Designing a minibinder against TusC

The target is the bacterial sulfurtransferase complex subunit TusC.

Target sequence: MSKKVIVLIRTSPYGMATAGEGFRAIIGLAGMGVETHAVLADDGVLVALKDQSPEALGMHKLSEAYSQLSDFGARLYLHSPSLDARGISVQNCITAETLDDQALASLIASVDHVISFT

Starting binder sequence: SLREELEEIREAADKLLEEAEEEGNDFIENQIEILRIMLDFYEARIDQGIDDLIKEKLGRFLRVFKRNEKKRGFSEAAEELIEAIEKAISN

Co-folded model of the target and the binder:
């Protein structure tokens, strides 16, 4: 009996003092033994950019933190249409799986809960 | 008790966090933040019969932590954290 959860991050980290709230949820759920799928979509994909500029204070630290998720039992996914819409190449992102719309819909259908940070 | 062990782990983690912040070591700061989040969740639920889960997840954290600290050697604070976690796992 294990729960499966998506934590869906759709908000830009810029100007959001609580950009780490999604990260906290991902770690907490994974640490409690929940099968945790962290999906970055929409403006949330900006979190995955490798160290660009420290213009947004804490931005480098947040992307580095997300890059460590697989060590602690969560899986990280980038929504590829969201990357495409923003002109972001996967090679400029931290290591993660990618999801197109069909794969994302399949993942959503396969889990017990979706928790969205918008 | 496991509750007391988690408190000892948090104290050691806080000391190591100060060192990591002084050194500007973002990677270690993130590892400590991960541990602090885990501790927050476990402390809130410690009376719910999850001791084995807590020990398992702390063991995983310790393995990751030791792997990442191997390059630098272990500071006194890092050794204190390792000892606190090992004590909690073996309790």
């Amino acid at each position: 009996m294990s729960k499966k959860v998506i934590v869906l991050i759709r908000t830009s980290p810029y100007g959001m003092a609580t950009a780490g709230e999604g990260f906290r949820a991902i770690i907490g759920l994974a640490g409690m033994g929940v099968e945790t799928h962290a999906v970055l979509a929409d403006d949330g994909v900006l979190v995955a950019l490798k160290d660009q500029s420290p213009e947004a204070l804490g931005m480098h630290k947040l992307s580095e933190a997300y890059s460590q998720l697989s060590d602690f039992g969560a899986r990280l996914y980038l929504h590829s249409p969201s990357l495409d819409a923003r002109g972001i190449s996967v090679q400029n992102c931290i290591t993660a799986e990618t999801l197109d719309d069909q794969a994302l819909a399949s993942l959503i259908a396969s889990v017990d809960h979706v928790i969205s940070f918008t | 008790s496991l509750r007391e062990e988690l408190e000892e782990i948090r104290e050691a983690a806080d000391k190591l966090l100060e060192e990591a912040e002084e050194e500007g070591n973002d990677f270690i700061e993130n590892q400590i933040e991960i541990l602090r989040i885990m501790l927050d969740f476990y402390e809130a639920r410690i009376d719910q019969g999850i001791d084995d889960l807590i020990k398992e997840k702390l063991g995983r954290f310790l393995r990751v932590f030791k792997r990442n600290e191997k390059k630098r050697g272990f500071s006194e604070a890092a050794e204190e954290l390792i000892e606190a976690i090992e004590k909690a796992i073996s309790n």

Every structure and binding outcome described here is a computed prediction, not a measurement.

Q: Do threonine in place of the binder's Ile37 and tryptophan in place of its Val64 leave predicted binding unchanged?

A: No, predicted binding falls sharply. In the starting design, Ile37 on helix 2 rests against the target's Phe23, Arg24 and Ile27, and Val64 on helix 3 against its Asp71 and Phe72. The variant cannot be placed reliably on TusC. Threonine may be too polar, tryptophan too bulky, or both. The starting design remains the parent, the best design so far, from which the next variant is made.

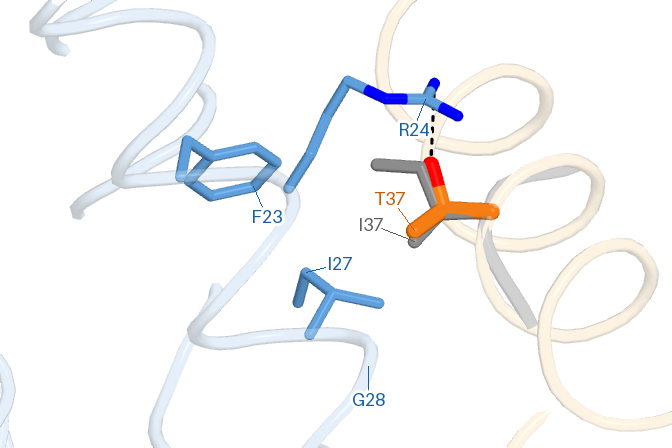
Threonine (new, orange) in place of Ile37 (old, gray), with target Phe23, Arg24, Ile27 and Gly28 in blue. Each close-up shows one of several predicted models, with close polar atoms joined by dashes; the text follows the consensus of the predictions, so the two can differ.

Q: Is the variant with glycine in place of Ser1 predicted to bind more tightly than the parent?

A: No, about as tightly in the model, so the parent stays. Neither residue makes lasting contact with TusC from this end of the chain.

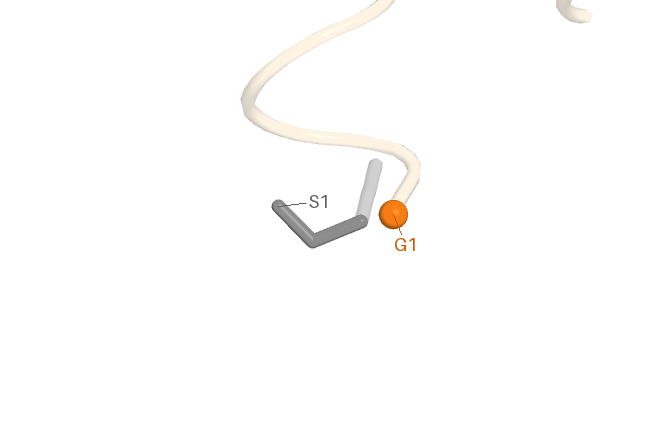
Glycine in place of Ser1, with no target residue nearby.

Q: True or false: with alanine in place of Ile50, the binder is predicted to bind less well than the parent.

A: True, predicted binding drops, and Ile50 stays. This loop residue only grazes the target's Met32, but alanine loses even that, suggesting that a light hydrophobic contact is worth having here.

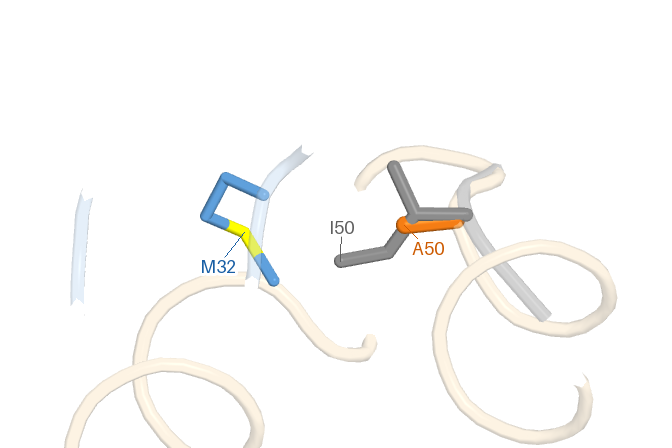
Alanine in place of Ile50, beside target Met32.

Q: Do leucine in place of Gln31 and histidine in place of Ile34 leave predicted binding unchanged?

A: No, it goes far down, with no dependable model of the complex, and both are dropped. On the parent's helix 2, Gln31 brushes the target's Gln68 and Phe72, while Ile34 nestles among its Phe23, Ile27 and Phe72. Polar histidine probably suits that oily patch poorly, though this variant cannot separate the substitutions.

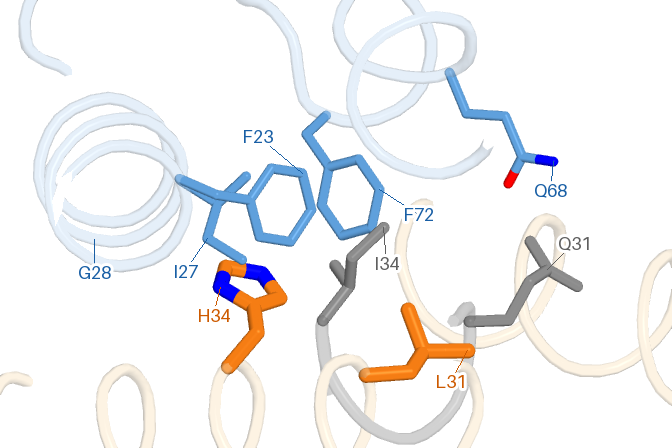
Leucine in place of Gln31 and histidine in place of Ile34, with target Phe23, Ile27, Gln68 and Phe72.

Q: Is the variant with leucine in place of Gln31 and isoleucine in place of Arg36 expected to bind more tightly than the parent?

A: Yes, predicted binding is tighter, and this becomes the parent. Leu31 settles against the target's Phe72, a natural partner for a nonpolar side chain. Position 36, also on helix 2, has no stable target contact before or after. Elsewhere, binder Glu33 gains a salt bridge to target Lys61, while binder Arg60 loses its hydrogen bond to the backbone of target Ser70. Either substitution could bring the gain, but leucine's acceptance here points to histidine as the previous variant's problem.

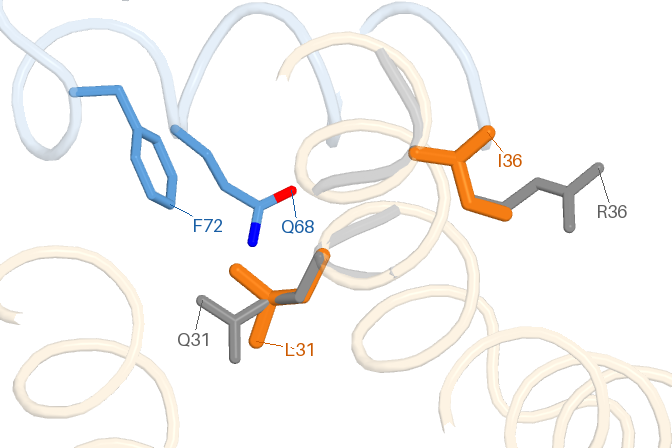
Leucine in place of Gln31 and isoleucine in place of Arg36, with target Gln68 and Phe72.

Q: True or false: with valine in place of Arg45, modelled binding falls short of the parent's.

A: True, by a wide margin, so Arg45 stays. Its long side chain reaches from helix 2 to lie against the target's Met32, whereas the variant finds no convincing bound arrangement. Valine's shorter reach and lower helix preference may both contribute.

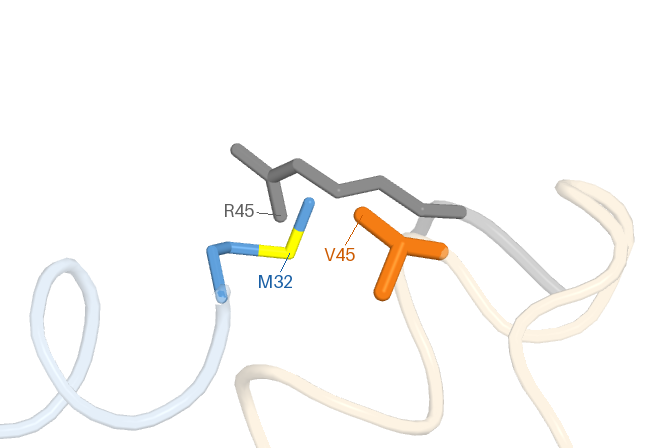
Valine in place of Arg45, with target Met32.

Q: Does tryptophan in place of Phe74 leave predicted binding unchanged?

A: Yes, essentially unchanged. Neither ring engages TusC steadily from this binder loop, and the parent is retained.

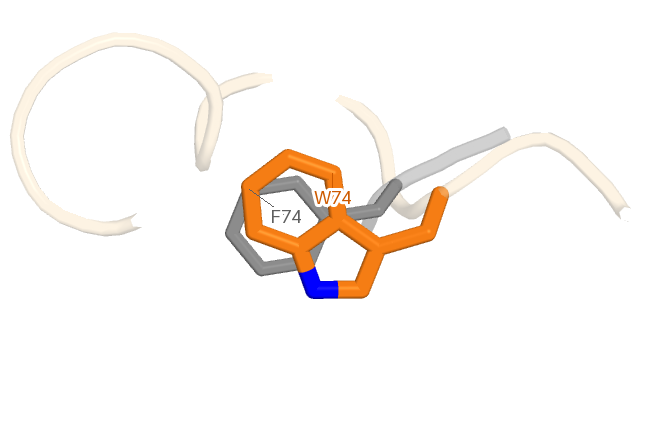
Tryptophan in place of Phe74, with no target residue close by.

Q: Is the variant with asparagine in place of Asp40 predicted to bind more tightly than the parent?

A: No, less tightly in the model, so Asp40 stays. From helix 2 it forms a salt bridge with the target's Arg24. Asparagine, similar in size but neutral, loses the contact, which suggests that charge matters. A new contact between binder Phe27 and target Glu64 does not make up for it.

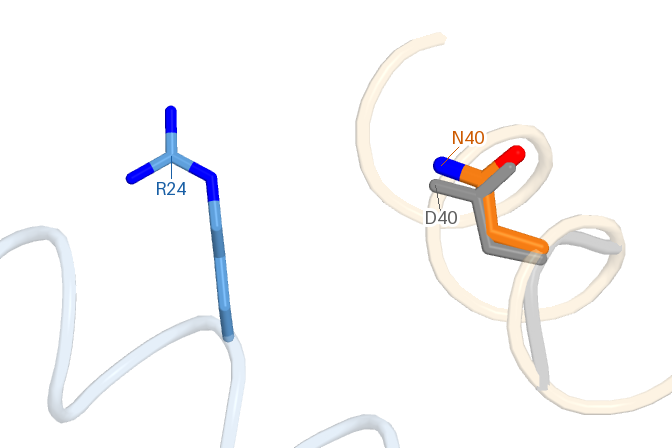
Asparagine in place of Asp40, with target Arg24.

Q: True or false: with glutamine in place of Ile34 and arginine in place of Lys57, predicted binding is weaker than the parent's.

A: True, it is predicted to be far weaker, and neither is kept. In the parent, Ile34 sits on the target's hydrophobic patch and Lys57, on helix 3, meets target Gly31. The variant has no trustworthy placement. A polar residue at 34 is again the likely cause, though arginine may share the blame.

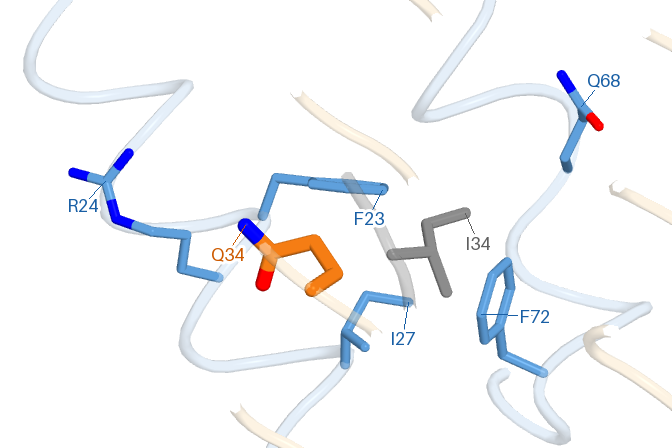
Glutamine in place of Ile34, with target Phe23, Ile27 and Phe72.

Q: Do phenylalanine in place of Leu53 and serine in place of Arg67 leave computed binding unchanged?

A: No, it drops steeply, and the parent stands. On helix 3, Leu53 leans on the target's Met32 and Arg67 forms a salt bridge with its Asp71. No reliable complex emerges for the variant. The ring may crowd the methionine, and serine cannot supply the charge, but their effects are not separated.

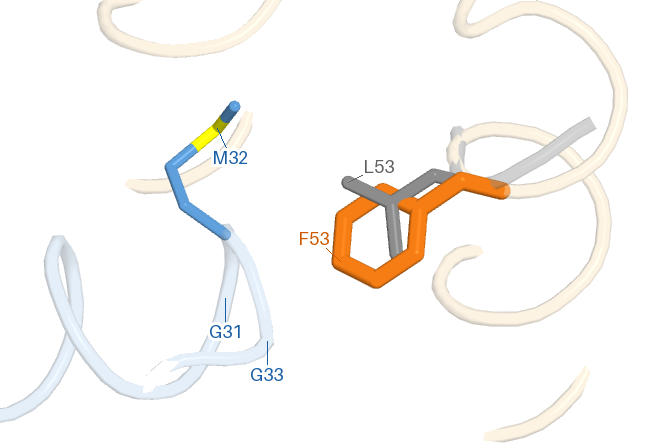
Phenylalanine in place of Leu53, with target Gly31, Met32 and Gly33.

Q: Is the variant with histidine in place of Phe27 and valine in place of Ile85 expected to bind more tightly than the parent?

A: Yes, predicted binding improves, and both carry forward. Phe27 on helix 2 lies against the target's Gln68, whereas His27 hydrogen-bonds to its Glu64. A polar ring plausibly suits this polar stretch better. Position 85 on helix 4 has no steady contact either way, but an indirect contribution remains possible.

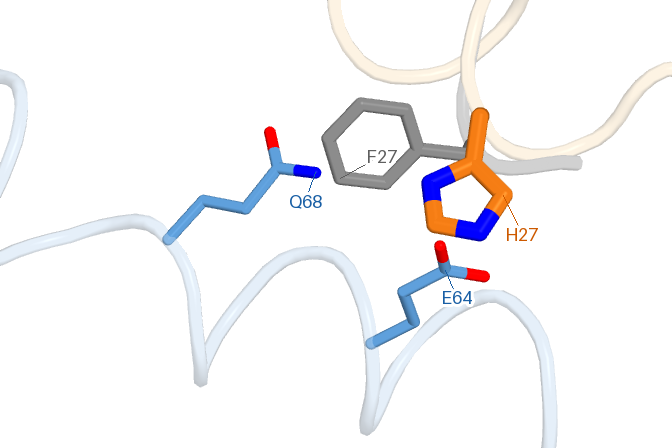
Histidine in place of Phe27, with target Glu64 and Gln68.

Q: True or false: with leucine in place of Glu33, the binder is no longer predicted to bind as well as the parent.

A: True, modelled binding weakens, so Glu33 stays. Leucine gives up this helix 2 residue's salt bridge to target Lys61 and finds no replacement, and binder Asn30 also stops packing against that lysine. The missing negative charge is the likely reason.

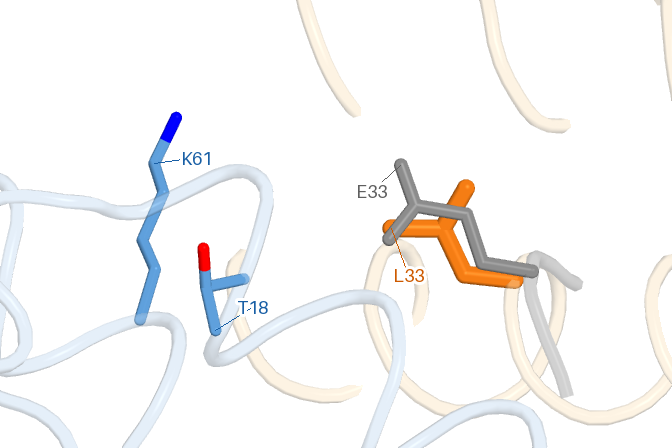
Leucine in place of Glu33, with target Thr18 and Lys61.

Q: Does tryptophan in place of Tyr42 leave predicted binding unchanged?

A: No, predicted binding goes up, making this the parent. On helix 2, tryptophan keeps tyrosine's hydrogen bond to the backbone of target Gly31 but not its packing against Gly31 and Met32. Meanwhile, binder Met38 gains contact with target Gly31 and Phe72, and binder Lys57 hydrogen-bonds to the backbone of target Ala30. The benefit seems to come through a better fit of these neighbours.

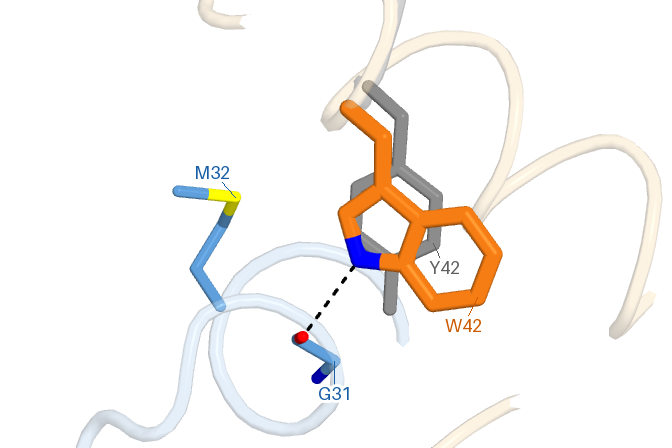
Tryptophan in place of Tyr42, with target Gly31 and Met32.

Q: Is the variant with asparagine in place of Asp40 and histidine in place of Leu53 predicted to bind more tightly than the parent?

A: No, far less tightly in the model, and both are discarded. His53 still touches target Met32 and adds hydrogen bonds to the backbone of target Gly31 and Gly33. However, Asn40 again loses the salt bridge, and the binder's Glu29, Phe41 and Lys57 lose packing against the target's Lys61, Arg24 and Gly31, respectively. Asparagine alone costs less in an earlier parent, so histidine may add harm despite its new bonds.

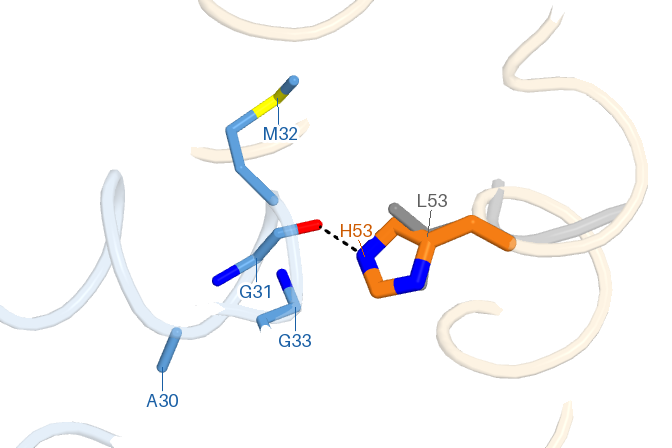
Histidine in place of Leu53, with target Ala30, Gly31, Met32 and Gly33.

Q: True or false: with arginine in place of Ile36 and tyrosine in place of Trp42, computed binding falls below the parent's.

A: True, far below, so neither reversal is kept. Tyrosine regains its packing against target Gly31 and Met32, but binder Met38 loses its hold on target Gly31 and Phe72. Arg36 makes no lasting contact, yet the bridge from binder Glu33 to target Lys61 disappears. That bridge arrives and leaves with Ile36, hinting at indirect support.

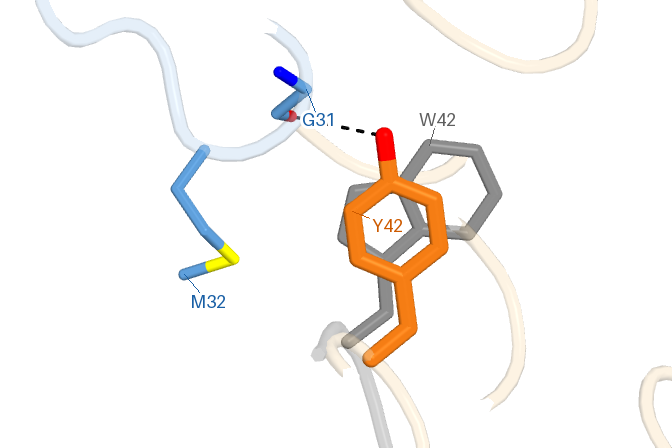
Tyrosine in place of Trp42, with target Gly31 and Met32.

Q: Does leucine in place of Ile37 leave predicted binding unchanged?

A: No, predicted binding declines greatly, and Ile37 stays. Leucine touches the same target residues, Phe23, Arg24 and Ile27, and binder Leu31 even gains contact with target Gln68. But binder Asp40 loses its salt bridge, while binder Asp26 and Met38 part from target Lys61 and Phe72, respectively. Different branching may shift how the whole helix sits.

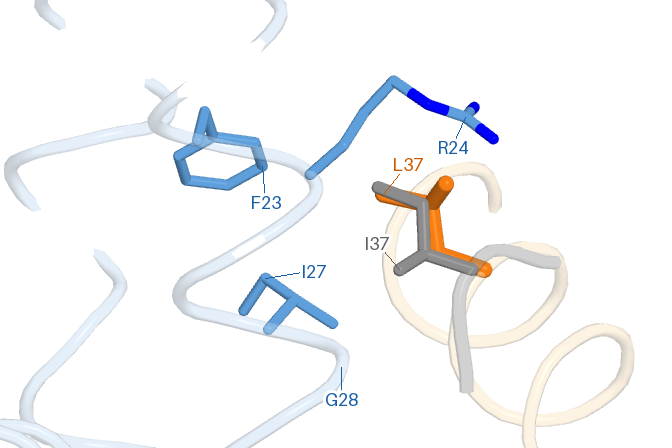
Leucine in place of Ile37, with target Phe23, Arg24, Ile27 and Gly28.

The best design carries His27, Leu31, Ile36, Trp42 and Val85. Its interface is modelled with confidence, and it is predicted to bind far better than the starting design.

Final binder sequence: SLREELEEIREAADKLLEEAEEEGNDHIENLIEILIIMLDFWEARIDQGIDDLIKEKLGRFLRVFKRNEKKRGFSEAAEELIEAVEKAISN

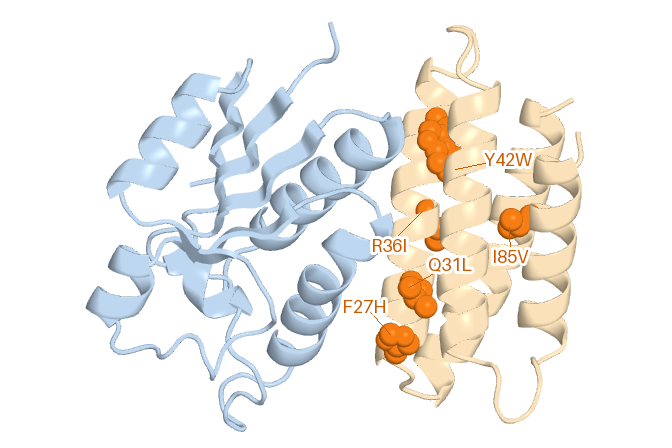
The final complex, with the target pale blue, the binder pale orange and the substituted side chains as orange spheres.

The predictions favor a hydrophobic centre, with the binder's Leu31, Ile34, Ile37 and Met38 covering the target's Phe23, Ile27 and Phe72. Around target Gly31 and Met32, they favor binder Trp42 as a hydrogen-bond donor and Arg45, Ile50 and Leu53 for packing. At the edges they favor complementary polar groups: acidic binder Glu33 and Asp40 opposite target Lys61 and Arg24 and, less certainly, binder His27 and Arg67 opposite target Glu64 and Asp71. They argue against neutralizing those acids, shortening binder residues 45 or 50, changing even the branching at 37 and, judging from paired substitutions, putting polar side chains at 34 or 37 or rings at 53.